The target was a LicD family protein from Bacteroidaceae, possibly a single domain of it: MGEIIIKGKIFTFEDVKLTYDNATTIDASIAKQNLLDFKKVLDERNIKFLIMHGTLLGAIREHDFIKHDIDIDTCTLSEEKLIEAIPALDKVGLKLCRYESNILYSFIRNGVYIDVYIVNKLKGLISPFYVRYLHYIIPRKFFRYTKSISFLGETFYIPNHSTELLKFWYGENWRTPISNAPSNDEDSRGTYLEHHWRFLFRPIHKIIK

The starting design was a 66-residue helical minibinder: MSPEEQKAQFKAIFGILADEDPELYRDLLWIVKTLDAEDLALFLEYGKAYMRGDRAKVKRMERALA

Co-folded model of the target and the binder:
């Protein structure tokens, strides 16, 4: 149990080894309990969040978590409100264990992570139409008129046009379960898009005149 | 607005960048391909105001699109 400084404030930090080289299958009941308690804390504070990536895929395709998926994936547009919620999450046992400003916060309880990706506003010419998400600049439409889905007996927000996002992350065949899909690795698709968007981010000051 | 008309409008608004900042122009071409038809029409209207330096219209549109 350690400490971390976020925007000049001290928070408890769980210094854990964050690796995917463990072959442990996720306990779906632990994942459910973690996500529902996470949702309760955020809802009580009016902090909107969406389910994303593998969690979104599981909700739409499986109506459950993806088998052998070990992380819960979410996002929020309000990093500031999320930071304010860190102590309340800690109080229910969801410990902050990863912090990357403007990118990613991770919370762990009973060996199951919740990743919270930050959706960032842009400045300048493209800012009304795009947001920064991870290493991507993606259309704002996914977050402007979000939809809802019944999942785990509750209502969760999901991106508008979620099937388009799933096609982007997992390919045209995203509806078919694939045990060894090469998505999001260093293959040409992931590397090319990441390099392109990062480079665009560097010259963005030229379009913010 | 037809796809051909939108392409012509894009060149009319941003075409100067093809010579002055060709990497930005290529990035804008790529980025707008990810917009649906409604957002593309709005982006062209916004981009026109932006490139002309019409600050009042830019701010008005930013509020409306927020």
């Amino acid at each position: 149990m350690g400490e971390i400084i976020i925007k000049g404030k001290i928070f408890t930090f769980e210094d854990v080894k964050l690796t995917y080289d463990n072959a442990t299958t996720i306990d779906a009941s632990i994942a459910k309990q973690n996500l529902l308690d996470f949702k309760k804390v955020l809802d009580e504070r009016n902090i909107k969040f969406l389910i994303m990536h593998g969690t979104l895929l599981g909700a739409i395709r499986e109506h459950d978590f993806i088998k052998h998926d070990i992380d819960i994936d979410t996002c929020t547009l309000s990093e500031e409100k999320l930071i304010e919620a860190i102590p309340a999450l800690d109080k229910v046992g969801l410990k902050l264990c990863r912090y990357e400003s403007n990118i990613l916060y991770s919370f762990i309880r009973n060996g199951v992570y919740i990743d919270v990706y930050i959706v960032n506003k842009l400045k300048g010419l493209i800012s009304p139409f795009y947001v920064r998400y991870l290493h991507y600049i993606i259309p704002r439409k996914f977050f402007r008129y979000t939809k809802s889905i019944s999942f785990l007996g509750e209502t969760f927000y999901i991106p508008n046009h979620s099937t388009e996002l799933l096609k982007f992350w997992y390919g045209e065949n995203w509806r078919t379960p694939i045990s060894n899909a090469p998505s999001n690795d260093e293959d040409s698709r992931g590397t090319y898009l990441e390099h392109h968007w990062r480079f665009l981010f560097r010259p963005i000051h030229k379009i913010i005149k | 607005m037809s796809p051909e008309e939108q392409k012509a409008q894009f060149k009319a608004i941003f075409g100067i960048l093809a010579d002055e900042d060709p990497e930005l122009y290529r990035d804008l071409l790529w980025i707008v391909k990810t917009l649906d038809a409604e957002d593309l029409a709005l982006f062209l209207e916004y981009g026109k105001a932006y490139m002309r330096g019409d600050r009042a219209k830019v701010k008005r549109m930013e509020r409306a699109l927020a």

The site on the target combined a loop running from G124 to F129, the adjoining strand residue Y130, a nearby stretch bearing R140, K141 and R144, and an aromatic-rich segment from T191 to F199. The binder approached it with helices 2 and 3, the loop between them, and helix 4. Nothing was measured in a lab, so every structure and outcome here is a computed prediction.

The first mutant carried E23D, in helix 2, where the glutamate had no lasting contact with the target. It ranked about level with the starting design and was not kept. The shorter aspartate grazed the target's R198, and the binder's D27 settled against the target's F199, apparently to little effect.

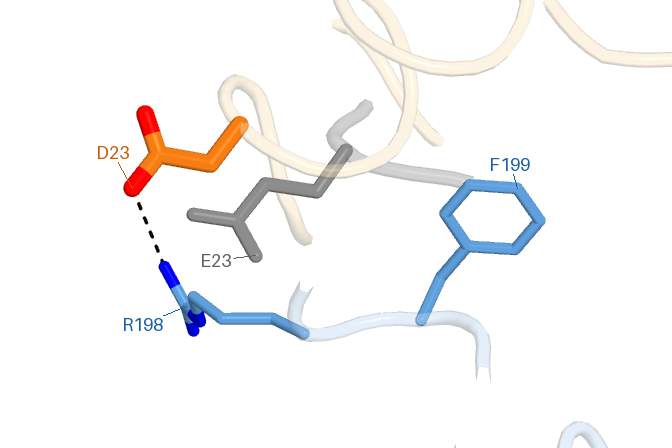
E23D near the target's R198 and F199, with the old side chain in gray, the new one in orange and target residues in blue. In every panel, a dashed line is a polar contact in that particular model; only those that persist from model to model count as bonds in the text.

R26E and W30F came together in helix 2. R26 had made no consistent contact, while W30 had rested on the target's H196 and W197. The pair was predicted to improve binding and became the working design. F30 now lay against the target's F199, and E26 still had no stable partner. The smaller ring may have fitted this aromatic segment more easily, or the charge reversal may have suited the basic residues nearby; neither mutation was tested alone.

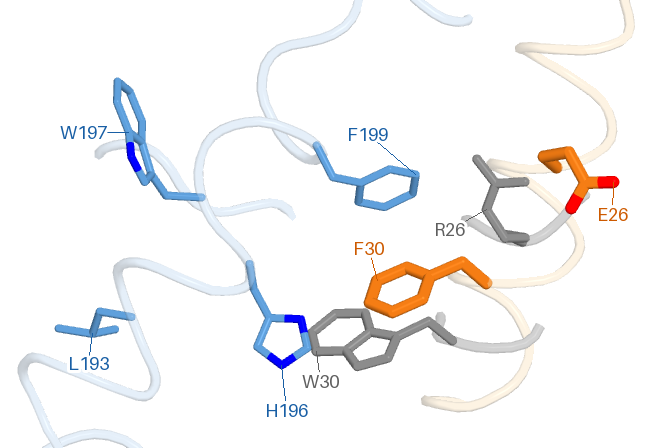
W30F and R26E, with the target's L193, H196, W197 and F199.

F43Y added a hydroxyl to a helix 3 ring that sat against the target's L125, I126 and F129. The mutant ranked far lower, and no reliable pose was found. This nonpolar patch probably offered the hydroxyl neither room nor a hydrogen-bonding partner.

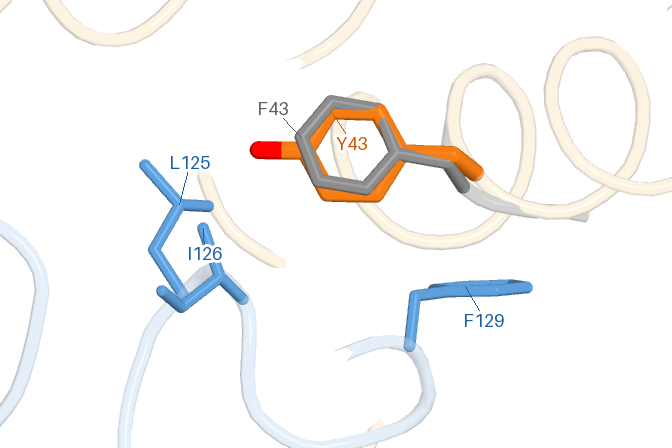
F43Y beside the target's L125, I126 and F129.

In the loop after helix 1, L17Y replaced a leucine that stayed clear of the target. The ranking was essentially unchanged, and the working design stood. The tyrosine found no regular partner either, which suggested a position outside the interface.

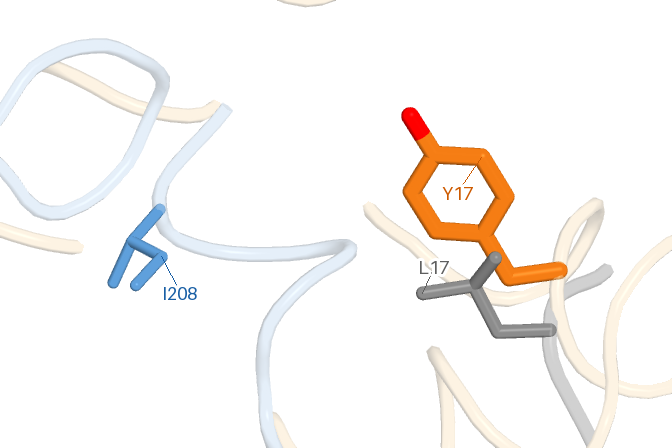
L17Y, shown with the target's I208.

F14W enlarged a helix 1 side chain that touched the target's L125. It was predicted to impair binding severely, and the complex could not be modelled with confidence. The bulkier indole may have crowded L125 or disturbed the packing of the binder's own helices.

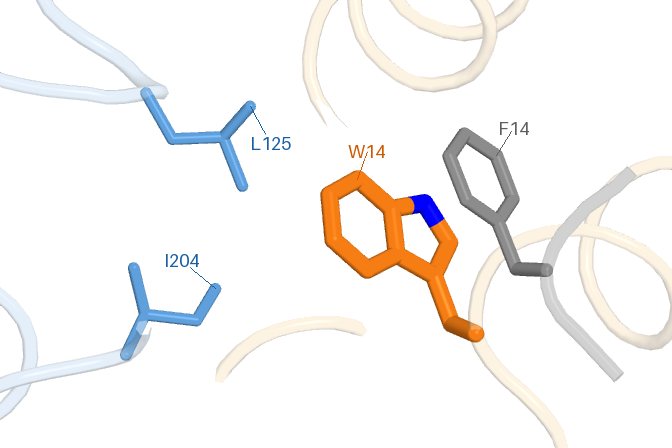
F14W with the target's L125 and I204.

The next mutant combined I31L in helix 2 with L35F in the following loop. I31 had contacted the target's I126 and Y130, with a backbone hydrogen bond to the latter, and L35 had also leaned on Y130. This design underperformed by a wide margin in silico and gave no dependable pose. Both replacements were hydrophobic, so shape around Y130 was the likely problem, though either could have been responsible.

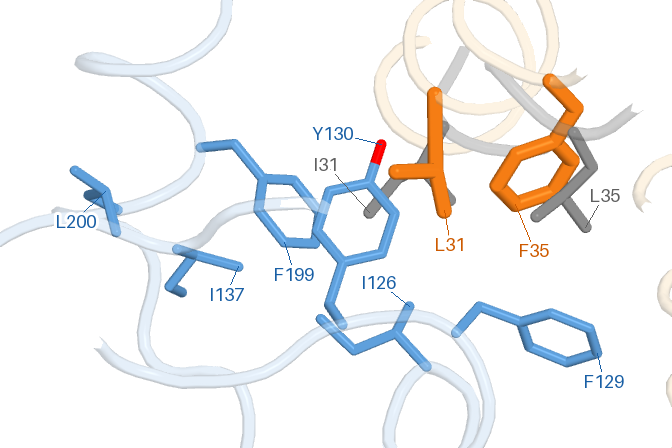
I31L and L35F among the target's I126, F129, Y130, I137, F199 and L200.

K7R in helix 1, L17D in the loop after it and E23D in helix 2 all changed residues with no persistent target contact. Together they ranked higher, and all were carried forward. D23 lay against the target's R202, while R7 and D17 remained off the interface. Elsewhere, the binder's L35 picked up the target's F129, its F14 and L28 left the target's L125, and its I31 lost the backbone bond to Y130. Added negative charge may have suited this basic surface, but E23D alone had been neutral in the starting design, and no single mutation could be credited.

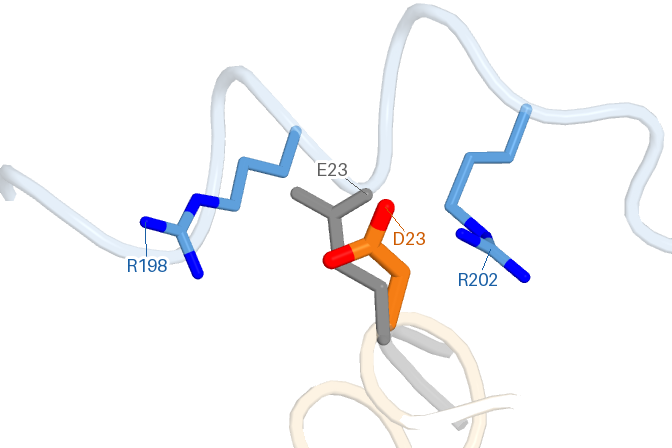
E23D near the target's R198 and R202, with the old binder laid onto the new pose.

E26R and F30R placed arginines along helix 2. By this point E26 formed a salt bridge with the target's R198, and F30 nestled among the target's Y130, Y192 and H195. The mutant fell far down the ranking, without a credible pose. Like charges facing R198 and the loss of a ring from the aromatic cluster were both plausible causes.

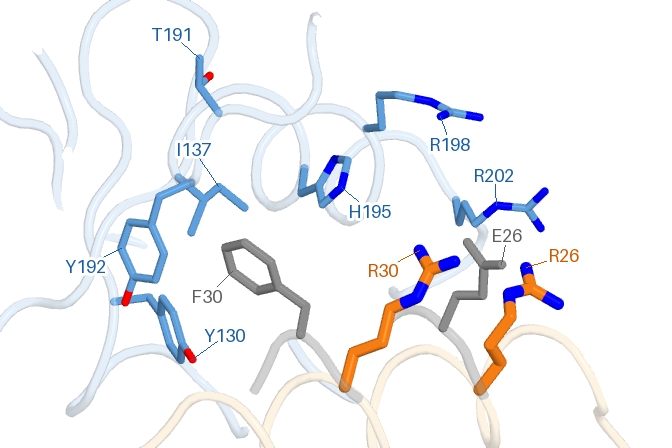
F30R and E26R, with target residues including Y130, Y192, H195 and R198.

D36W, in the loop between helices 2 and 3, replaced an aspartate that paired with the target's K141. Predicted binding was greatly impaired, and the binder could not be placed reliably. Tryptophan could not form that salt bridge, and its bulk may have been hard to accommodate in the short loop.

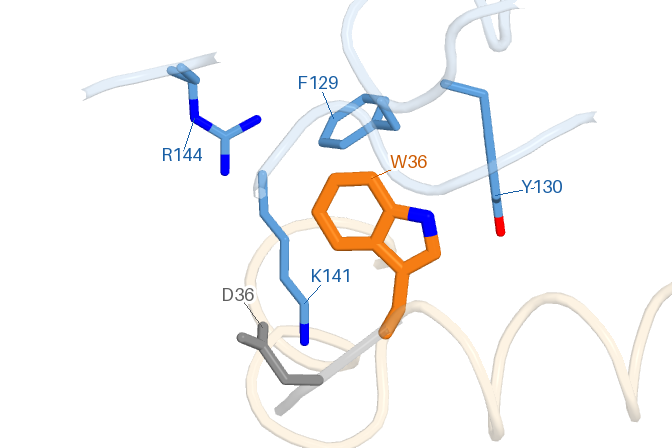
D36W laid onto the earlier design's pose, near the target's F129, Y130, K141 and R144.

L42N put a polar amide in helix 3, where leucine had touched the target's F129. It outperformed the working design in silico and took its place. N42 still met F129, the binder's F14 returned to the target's L125, and the binder's L65 made a backbone hydrogen bond to the target's R144. A small shift in seating may have helped, although the contacts did not show why asparagine was preferred.

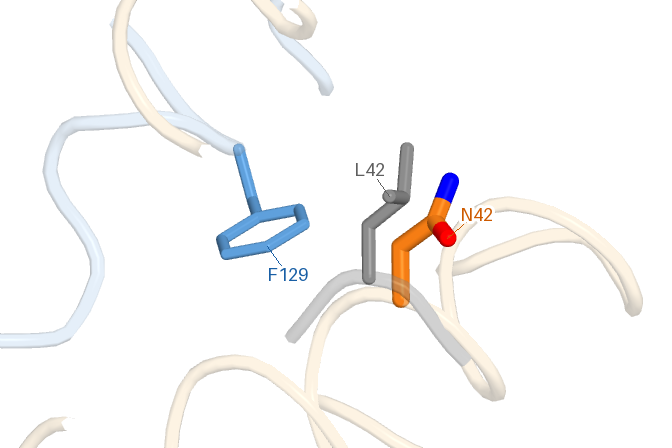
L42N beside the target's F129.

F14L in helix 1 was paired with D39E in helix 3. F14 had been touching the target's L125, and D39 had held a salt bridge to the target's R144. The mutant ranked much lower. L14 no longer reached the target, and E39 gave up the bridge, only brushing the target's F129 and K141. The binder's L35 also lost F129, although its Y50 gained the target's G124. Side-chain length seemed to matter even with chemical character preserved, but the two effects could not be separated.

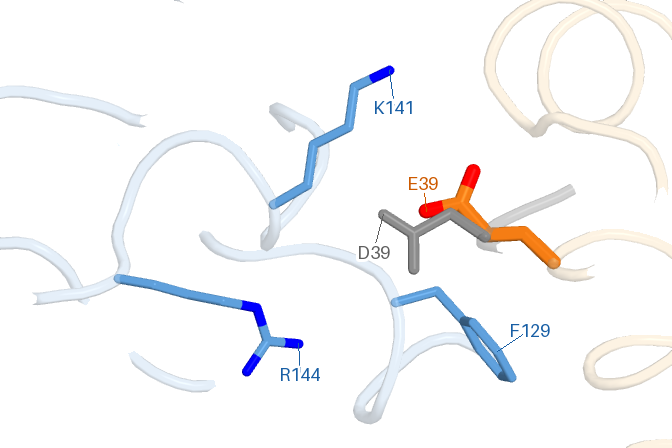
D39E with the target's F129, K141 and R144.

L28F changed a helix 2 leucine that no longer made regular contact with the target. The mutation was predicted to improve binding and joined the working design. F28 did not touch the target either. The binder's Y50 gained the target's G124, its F30 left the target's Y130, and the backbone bond from its L65 moved from the target's R144 to R140. The effect was presumably indirect, perhaps through fuller packing between the binder's helices.

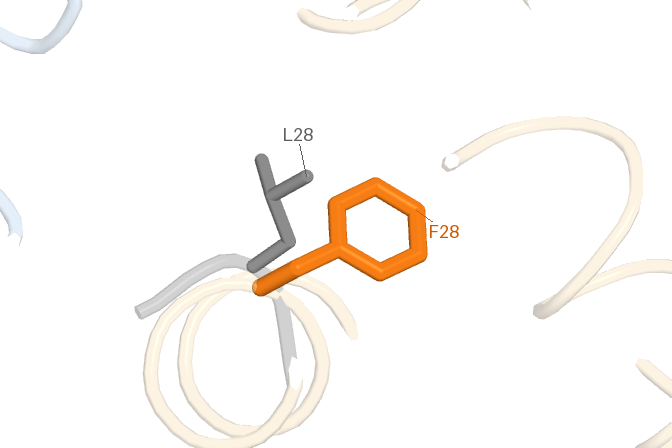
L28F, with no target residue close enough to be drawn.

I31F in helix 2 was combined with Y46N and G47N in helix 3. I31 had rested on the target's Y130 and W197, Y46 had spanned the target's L125, P128 and F129, and G47 had just grazed L125. The design underperformed badly in silico, with no trustworthy pose. Losing the broad tyrosine contact could explain this, as could crowding at position 31 or 47.

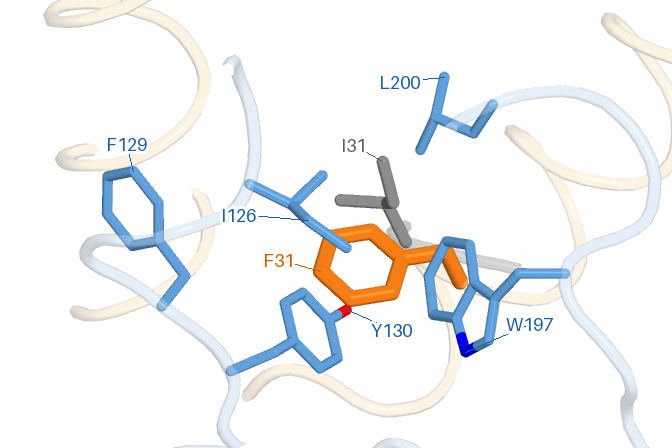
I31F laid onto the earlier design's pose, among the target's I126, F129, Y130, W197 and L200.

In helix 4, L65S replaced a leucine that covered the target's P128 and F129 and hydrogen-bonded through its backbone to the target's R140. A large loss of binding was predicted, and the pose became uncertain. Serine could in principle make the same backbone bond, so the missing hydrophobic side chain was the likelier cause.

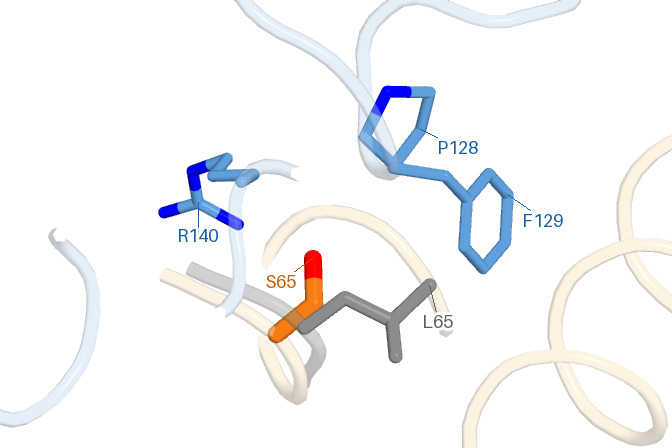
L65S laid onto the earlier design's pose, with the target's P128, F129 and R140.

L35I moved the branch point of a loop side chain that touched the target's F129 and Y130. It ranked lower and was set aside. I35 kept F129 but lost Y130, and the binder's T34 lost its hydrogen bond to that tyrosine. The binder's D36 regained its salt bridge with the target's K141, but also came close to the like-charged E164 on the target. Branching nearer the backbone probably shifted the loop away from Y130.

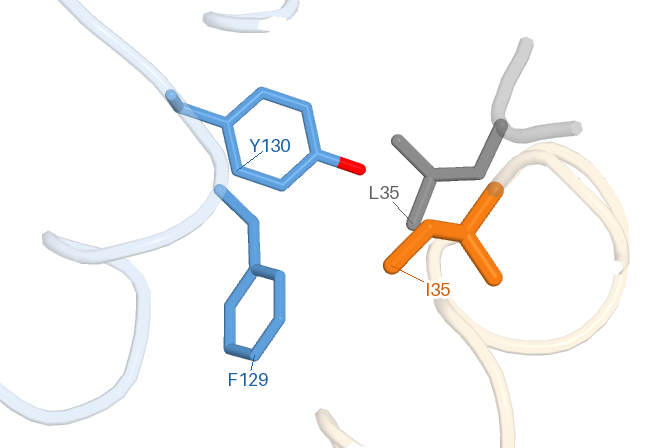
L35I beside the target's F129 and Y130.

F14T, L35H and D39S made substitutions in helix 1, the loop after helix 2, and helix 3. F14 had contacted the target's L125, L35 its F129 and Y130, and D39 its F129 and, by a salt bridge, R144. This mutant ranked far below the working design and yielded no convincing pose. Weaker hydrophobic packing and the lost charge pair could each have contributed.

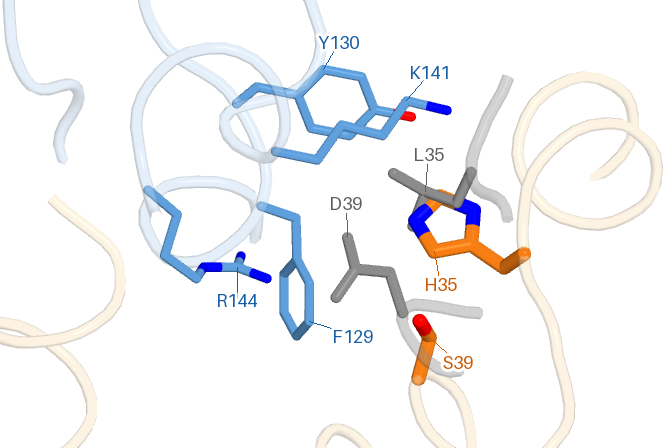
L35H and D39S laid onto the earlier design's pose, near the target's F129, Y130, K141 and R144.

The best design overall carried K7R, L17D, E23D, R26E, L28F, W30F and L42N. It ranked far above the start, and its interface was predicted with confidence: MSPEEQRAQFKAIFGIDADEDPDLYEDFLFIVKTLDAEDLANFLEYGKAYMRGDRAKVKRMERALA

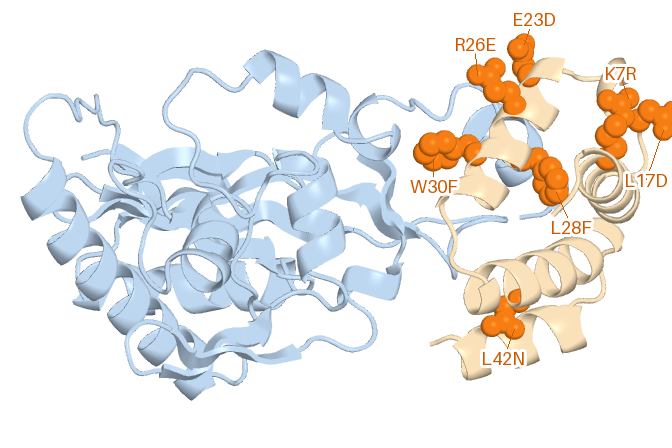
The final complex, with the target in pale blue, the binder in pale orange and the side chains that differ from the start as orange spheres.

The predictions favored a closely fitted hydrophobic surface over the target's L125, P128, F129 and Y130. On the binder, that meant phenylalanine at 14 and 43, leucine at 35 and 65, and I31, Y46 and Y50 alongside them. Single mutants supported the first four positions, whereas I31 and Y46 were changed only in combinations and Y50 was untested. Against the target's T191, Y192, H195 and W197, the favored design placed phenylalanine at binder position 30.

Polar binder residues completed the modelled interface, with T34 hydrogen-bonded to the target's Y130, D27 to its H195 and the backbone of F199, and D39 paired with its R144. Acidic residues at binder positions 23, 26 and 36 were compatible with the basic surroundings, although their contacts did not persist in the final model. Asparagine was preferred to leucine at 42, and phenylalanine to leucine at 28, away from the target.

The predictions argued against extra bulk at binder positions 14 and 36, a hydroxyl at 43, a small polar residue at 65, and arginines together at 26 and 30. Around the target's F129 and Y130, even conservative swaps such as F43Y and L35I were predicted to weaken binding.